A nanobody against a PTS EIIA domain, step by step

The target is a PTS EIIA type-2 domain-containing protein from Lacticaseibacillus, and the sequence here may be just one domain of it. The site combines strands, loops and the end of a helix near the C-terminus, with both hydrophobic and acidic side chains on offer.

Target sequence: MFALLKKQVLVNVELKDPSELTAIAKVASFAGEKLDLASQTLRSGFLASEASGARIVSGHIALTHASSPDVKKVEVVIVNFDAAIAWGENAQVDTVVGVIVPESADTDAAMQAVLGKLESWKA

The binder is a nanobody, starting from this sequence: EVQLVESGGGQVETGGSLRLSCQASGSTSSIHRMAWFRQRPGKEREFVATIISSDGRTTYGSSVKGRFTISRDNAKSTVYLQMNSLKPEDTAVYYCYARRILLVSWGQGTQVTVSS

This is the structural model for those sequences.
């Protein structure tokens, strides 16, 4: 059901101690709250995604994912931070897109679908 | 797309005032926040002031607090920076900044020069 992707958005977020770790924790917390999911599980999944390599989109967006047995479809959260955050080895981001993928779904296909949707959501 | 055009820069004596304007065009209804940054000679770009689109809340850099005021005119999609009690250390290129969910836009910058 990738054609029906919906997003949950949190804007103007201030992190007390900005870092990749604190940003991921905030994304996981927001996703857990909005989707009624365990935020610690999401945090661990996002960190595992980053350990396999950062994905930077448009020079300032980090795209990350976590699998969850508790979602029936791909879910997307977007968090805007009010400051630049060092990400991976050499990137600076101010936006994190978290993709929560059902365990039954193809993660690569889900990520490609979200990449396609990001262009339409930039409007 | 959002395009930002700054105006109002120029030369002024210490203690003087200037008012900068930044007019946004394009997808302006999607802007969540606008801000001013500046780049002083030999320095990195630094935060000056921000205004939140939804409620008009403002925040200022410590070096300008009490002297500069950011404001907006939503009907014109324009933000302003009123700069009072200017000092030579305020000499910089001032940049307008707009934040959307997935996009950041910068203006080309306007020069402000404060003479002794």
């Amino acid at each position: 059901m990738f054609a029906l992707l919906k997003k949950q958005v949190l804007v103007n977020v201030e992190l007390k101690d900005p870092s990749e770790l604190t940003a991921i924790a905030k994304v996981a917390s927001f996703a857990g709250e909005k989707l009624d999911l365990a935020s610690q599980t999401l945090r661990s999944g996002f960190l595992a995604s980053e350990a396999s390599g950062a994905r930077i989109v448009s020079g300032h967006i980090a795209l990350t994912h976590a699998s969850s047995p508790d979602v029936k479809k791909v879910e997307v959260v977007i968090v805007n931070f009010d400051a630049a955050i060092a990400w991976g080895e050499n990137a600076q981001v101010d936006t994190v897109v978290g993709v929560i993928v059902p365990e039954s779904a193809d993660t690569d296909a889900a990520m490609q679908a979200v990449l396609g949707k990001l262009e339409s959501w930039k409007a | 797309e959002v395009q930002l055009v700054e105006s109002g820069g120029g030369q002024v004596e210490t203690g003087g005032s200037l008012r900068l304007s930044c007019q946004a065009s394009g997808s302006t209804s999607s802007i969540h926040r606008m801000a001013w940054f500046r780049q002083r000679p030999g320095k990195e770009r630094e935060f000056v002031a921000t205004i939140i689109s939804s409620d008009g809340r403002t925040t200022y850099g410590s070096s300008v607090k009490g002297r500069f005021t950011i404001s907006r005119d939503n009907a014109k999609s324009t933000v302003y920076l009123q700069m009072n009690s200017l000092k030579p250390e305020d000499t910089a290129v001032y940049y307008c900044y707009a934040r959307r969910i997935l996009l950041v836009s910068w203006g080309q910058g306007t020069q402000v020069t404060v003479s002794s």

Numbering runs sequentially along each chain, with no antibody scheme. All structures and binding effects here are computed, and none is measured. Each step is compared with the parent, meaning the best design up to that point.

In the starting model, CDR1 residues H32 and R33 rest on target V11 and D82. In CDR3, R99 makes a salt bridge with target D94, while I101, L102 and L103 cover a largely hydrophobic stretch that includes target V9, I61, I78, L118 and W121.

We begin with R33M in CDR1, and the predicted interaction with the target benefits greatly. The arginine lay against target D82 without forming a salt bridge, and the methionine only grazes target N12, F81 and D94. Elsewhere, binder F47 settles onto target A83 and A84 and binder T50 hydrogen-bonds to the D82 backbone, while R99 loses its bond to target T95 and I101 leaves target I78. My reading is that removing a bulky charge lets this face of the nanobody seat better. The variant becomes the parent.

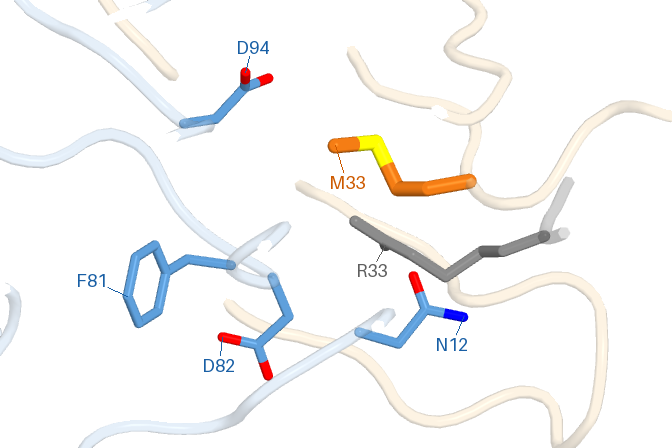
R33M near target N12, F81, D82 and D94, with the old side chain in gray, the new one in orange and target residues in blue. Only one of the repeated predictions is pictured each time, with dashes for its possible hydrogen bonds; the discussion ignores those that don't recur across predictions.

S30G+H32K+L102F likely makes the nanobody a tighter binder than the parent. Position 30 has no steady contact either way, and K32 gives up the histidine's packing on target V11, merely brushing N12 and N80. In CDR3, F102 keeps the leucine's backbone hydrogen bond to target H60 and its packing on I78, L118 and W121. It loses K122 but adds I61 and a main-chain bond to A123. Binder T59, R99 and R100 also pick up packing. An aromatic ring suits such a hydrophobic pocket, but the credit can't be divided among the substitutions. All three carry forward.

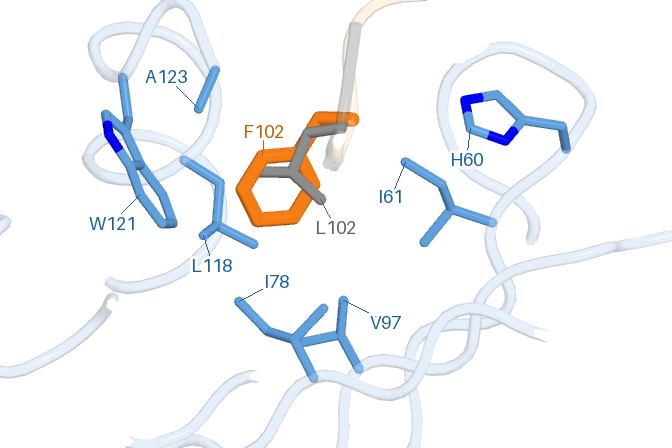
L102F among target H60, I61, I78, L118, W121 and A123.

Under I101Y, predicted affinity goes down sharply. The parent's isoleucine fits against target V9, W121 and A123, with its backbone hydrogen-bonded to N80. The tyrosine variant has no reliable docked structure, so we can't inspect its contacts, but the larger ring probably doesn't fit that space. I101 stays.

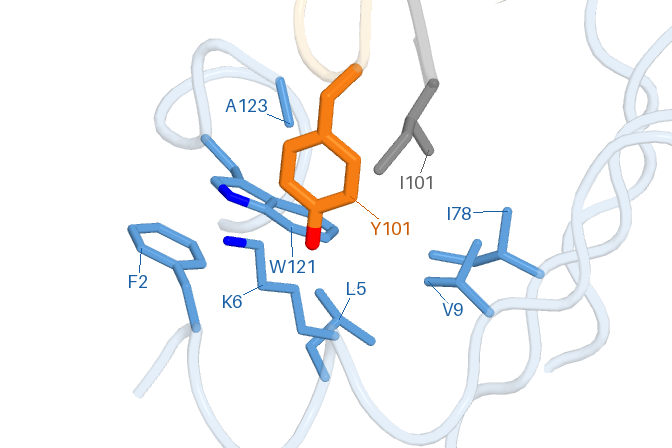
I101Y laid onto the parent's pose, near target V9, I78, W121 and A123.

With R57H+T59I+F102V, modelled binding stays about where it was. In CDR2, R57 made salt bridges with target E14 and D82 and a hydrogen bond to the N12 backbone, whereas histidine hardly reaches the two acids. I59 trades the threonine's hydrogen bond to D82 and contact with A83 for packing on E14 and D82. V102 keeps the backbone bonds and touches target I61 and W121, but not I78 or L118. These losses don't explain an even result, and the substitutions may offset one another. The parent is kept.

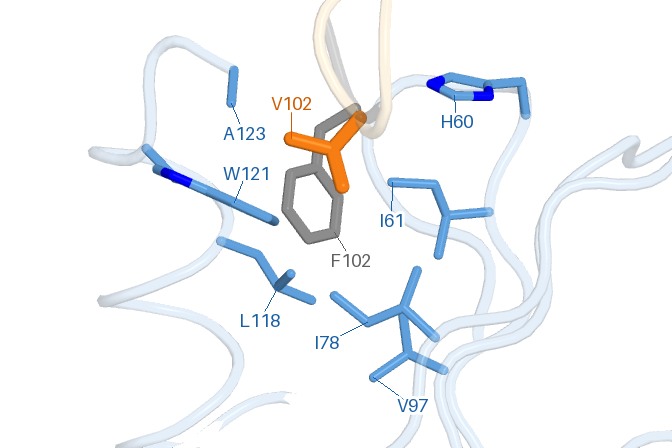
F102V with target H60, I61, I78, L118, W121 and A123.

With F102D applied, binding is predicted to be greatly reduced, and the complex can no longer be modelled with confidence. In the parent's arrangement, a carboxylate would replace the ring among target I61, I78, L118 and W121. Stripping water from a charge in such greasy surroundings is costly, which is the likely problem. We keep F102.

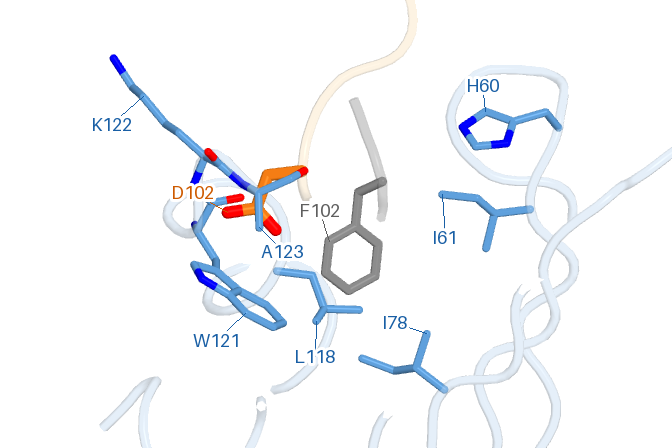
F102D placed on the parent's pose, beside target I61, I78, L118 and W121.

For the binder carrying R100L in CDR3, the computed association is strongly disfavored relative to the parent. The arginine's only contact is packing on target A123, which leucine might seem able to supply, yet no dependable pose emerges. That contact alone doesn't explain so large an effect, and the substitution is dropped.

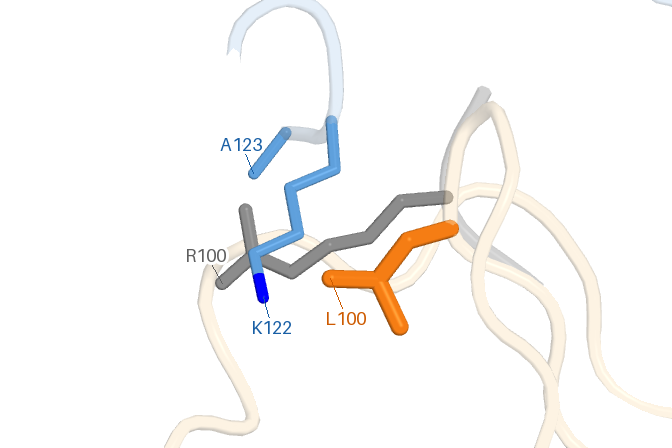
R100L next to target K122 and A123.

Y97H comes next, at the base of CDR3, and the predicted interaction suffers badly. The tyrosine hydrogen-bonds to target D94, while the histidine variant can't be placed with any certainty. Histidine can donate a hydrogen bond too, but it is shorter and may not span the gap. Y97 stays.

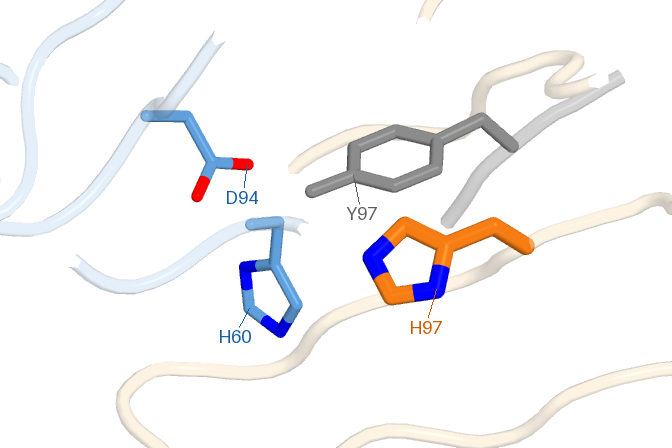
Y97H with target H60 and D94.

R100N is expected to make a much looser binder than the parent. In place of the arginine lying on target A123 we have a short, neutral amide, and no convincing bound structure. Since leucine fared similarly, being polar or hydrophobic doesn't appear to be the issue. The parent is unchanged.

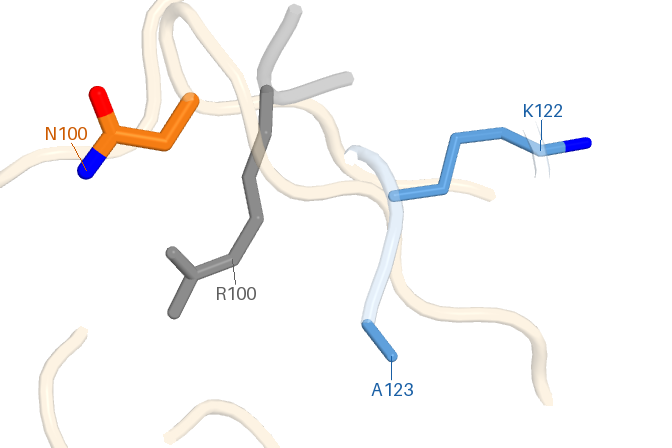
R100N beside target K122 and A123.

Under R100T, computed affinity falls steeply, again with no trustworthy pose. Threonine is small and branched, and like the other replacements it lacks arginine's length and charge. Target A123 ends the chain shown, so attraction to its terminal carboxylate is conceivable, as is a role in shaping CDR3, but the modelled packing establishes neither. R100 is retained.

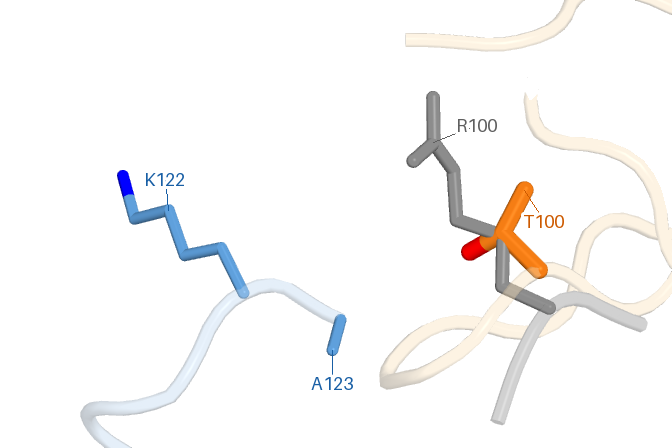
R100T overlaid on the parent's pose, near target K122 and A123.

Back in CDR2, R57N sends predicted binding far down, leaving the nanobody without a well-defined position. Asparagine can't reproduce the arginine's salt bridges to target E14 and D82, and may be too short to reach the N12 backbone. Those bridges can't be the whole story, because the histidine variant held level without them, albeit alongside two other substitutions. We stay with R57.

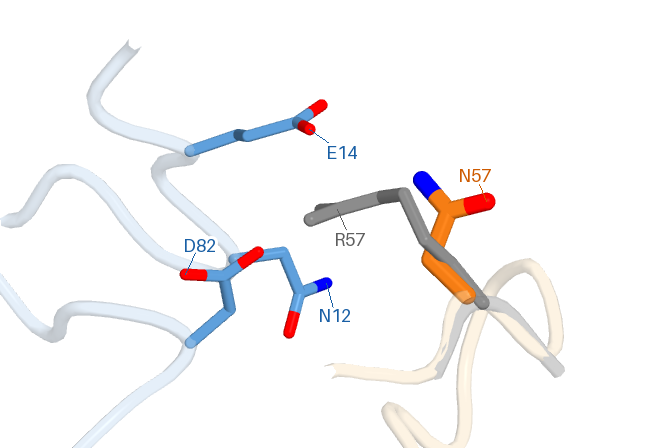
R57N set on the parent's pose, with target N12, E14 and D82.

With T50A, also in CDR2, binding is predicted to be enhanced. The threonine packed on target D82 and hydrogen-bonded to its backbone, and alanine scarcely touches it. However, binder M33 now packs on D82 and binder T59 takes up a bond to that backbone, while R99 loses one to the target D94 backbone. The smaller side chain seems to give its neighbours room, so a hydrogen bond can be worth surrendering. This is the new parent.

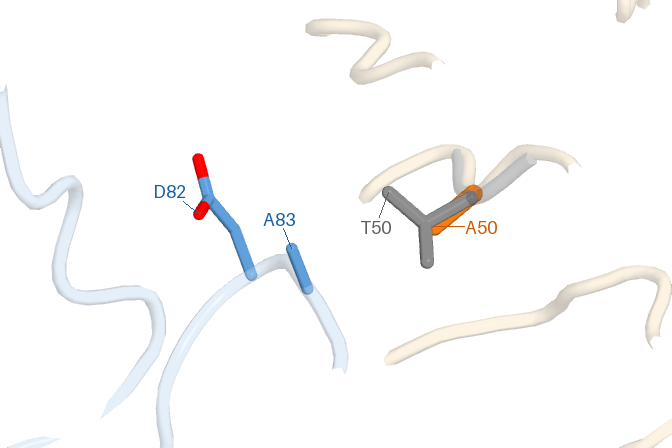
T50A beside target D82 and A83.

For the binder carrying F102Y, the modelled association is heavily disfavored. In the current parent, the phenylalanine sits against target I61, L118, E119 and W121, and adding just a hydroxyl leaves no credible pose. Taken with the aspartate result, this suggests that the pocket dislikes polar groups, though the extra length could also clash. F102 remains.

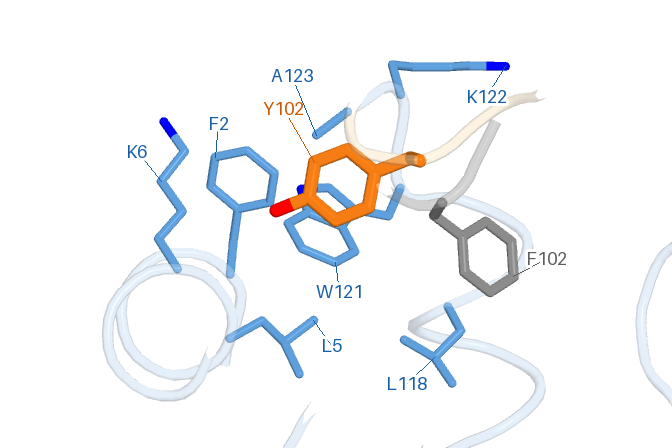
F102Y superimposed on the parent's pose, near target L118, W121, K122 and A123.

M33R restores the original CDR1 residue, and the predicted interaction suffers severely. The methionine's packing on target D82 gives way to a salt bridge with D94, which looks attractive on its own. But framework residues F37 and F47 lose their packing on target A84 and A83, respectively, and binder R99 swaps its hydrogen bond to the target F81 backbone for one to N80. As in the first step, arginine here seems to hinder the framework from seating. M33 is kept.

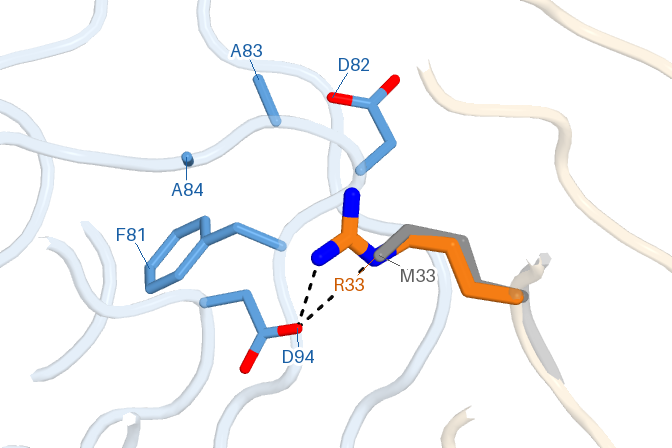
M33R among target F81, D82, A83, A84 and D94.

A50K+Y97F+F102P likely makes a far looser binder, and yields no reliable complex. Lysine brings bulk and charge to a position near target D82 where trimming had helped. F97 lacks the hydroxyl that bonds to target H60 and D94. Proline removes the aromatic ring at 102, along with the backbone NH available for hydrogen bonding. Any of these could be responsible, and none carries forward.

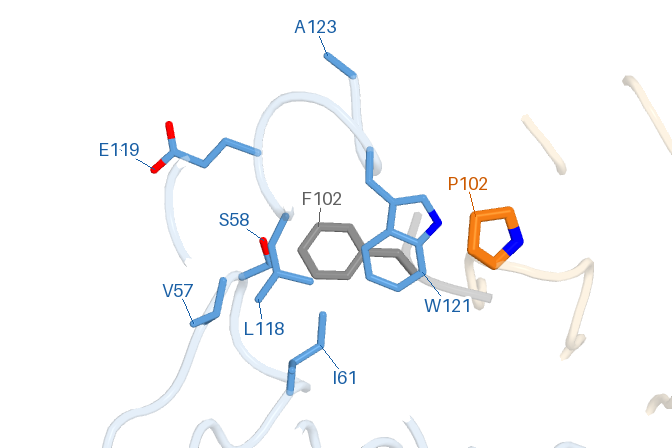
F102P with target I61, L118, E119, W121 and A123.

Under R99K+R100L+I101T, expected affinity drops a long way, and the binding mode becomes uncertain. R99 packs on target H60, N80 and D94, bridges to D94 and hydrogen-bonds to the F81 backbone. Lysine keeps the charge but offers fewer hydrogen-bond donors. T101 puts a hydroxyl where isoleucine met target V9 and W121. Because R100L was very damaging alone in an earlier parent, we learn little about the other two. The parent stands.

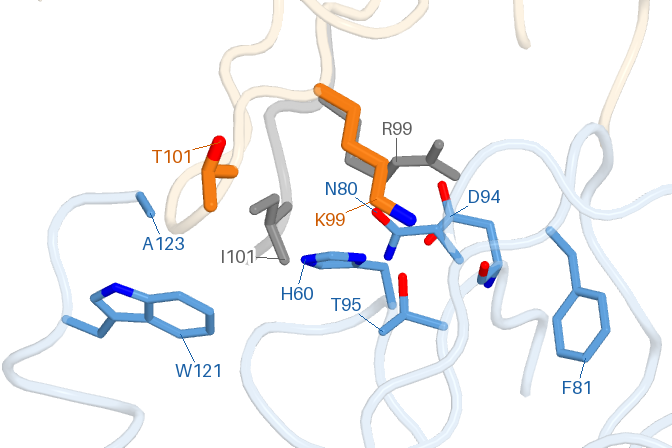
R99K and I101T laid onto the parent's pose, near target H60, N80, F81, D94 and W121.

R57G drives predicted binding steeply down, with no settled pose. In this parent the arginine packs on and salt-bridges to target D82 and hydrogen-bonds to the N12 backbone. Glycine removes that side chain altogether and may also loosen CDR2. The substitution is not adopted.

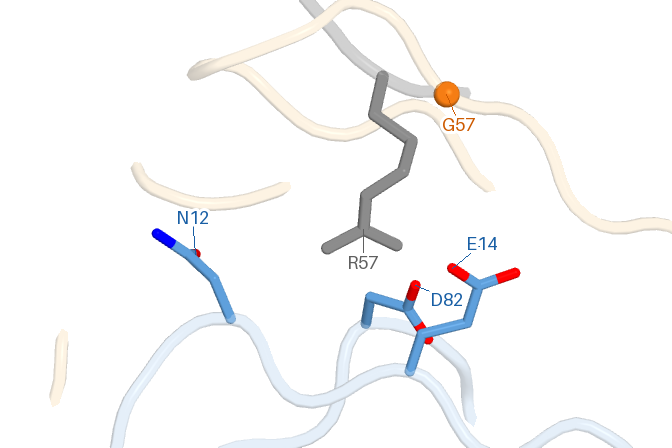
R57G near target N12, E14 and D82.

The best design overall therefore carries S30G+H32K+R33M+T50A+L102F. It is predicted to bind far better than the starting nanobody, and its interface is modelled with confidence.

Final sequence: EVQLVESGGGQVETGGSLRLSCQASGSTSGIKMMAWFRQRPGKEREFVAAIISSDGRTTYGSSVKGRFTISRDNAKSTVYLQMNSLKPEDTAVYYCYARRIFLVSWGQGTQVTVSS

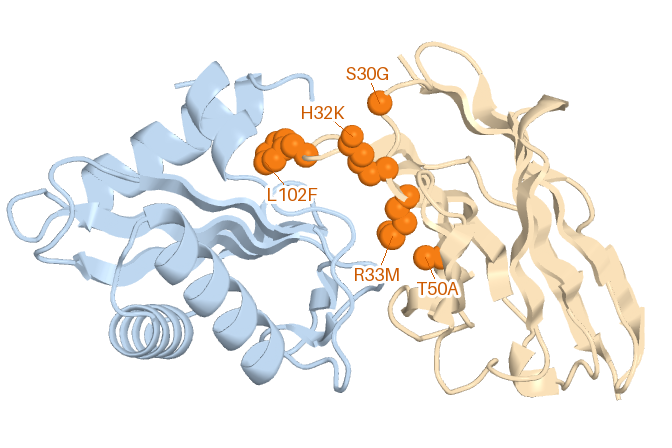
The whole final complex, with the target in pale blue, the binder in pale orange and side chains that differ from the start as orange spheres.

What the predictions favor on this target is a CDR3 that lays nonpolar side chains on the hydrophobic patch and ties its backbone to target H60, N80 and A123. That means isoleucine at binder 101, against target V9 and W121, and phenylalanine at 102, against I61, L118 and W121. Leucine and valine appear workable at 102 in the combinations tried. Avoid tyrosine at either position and aspartate at 102.

Around the target's acids, the predictions favor long side chains that make hydrogen bonds: binder Y97 and R99 at D94, and R57, supported by T59, at D82. Shortening 57 to asparagine or glycine, or 97 to histidine, is disfavored. R100 is worth keeping too, although its contacts don't reveal why.

Finally, the models prefer neutral methionine at binder 33 and small alanine at 50, with framework F37 and F47 resting on the target's A83 and A84 loop. Avoid arginine at 33, despite the nearby aspartates, since its salt bridge appears to be worth less than the packing it disturbs.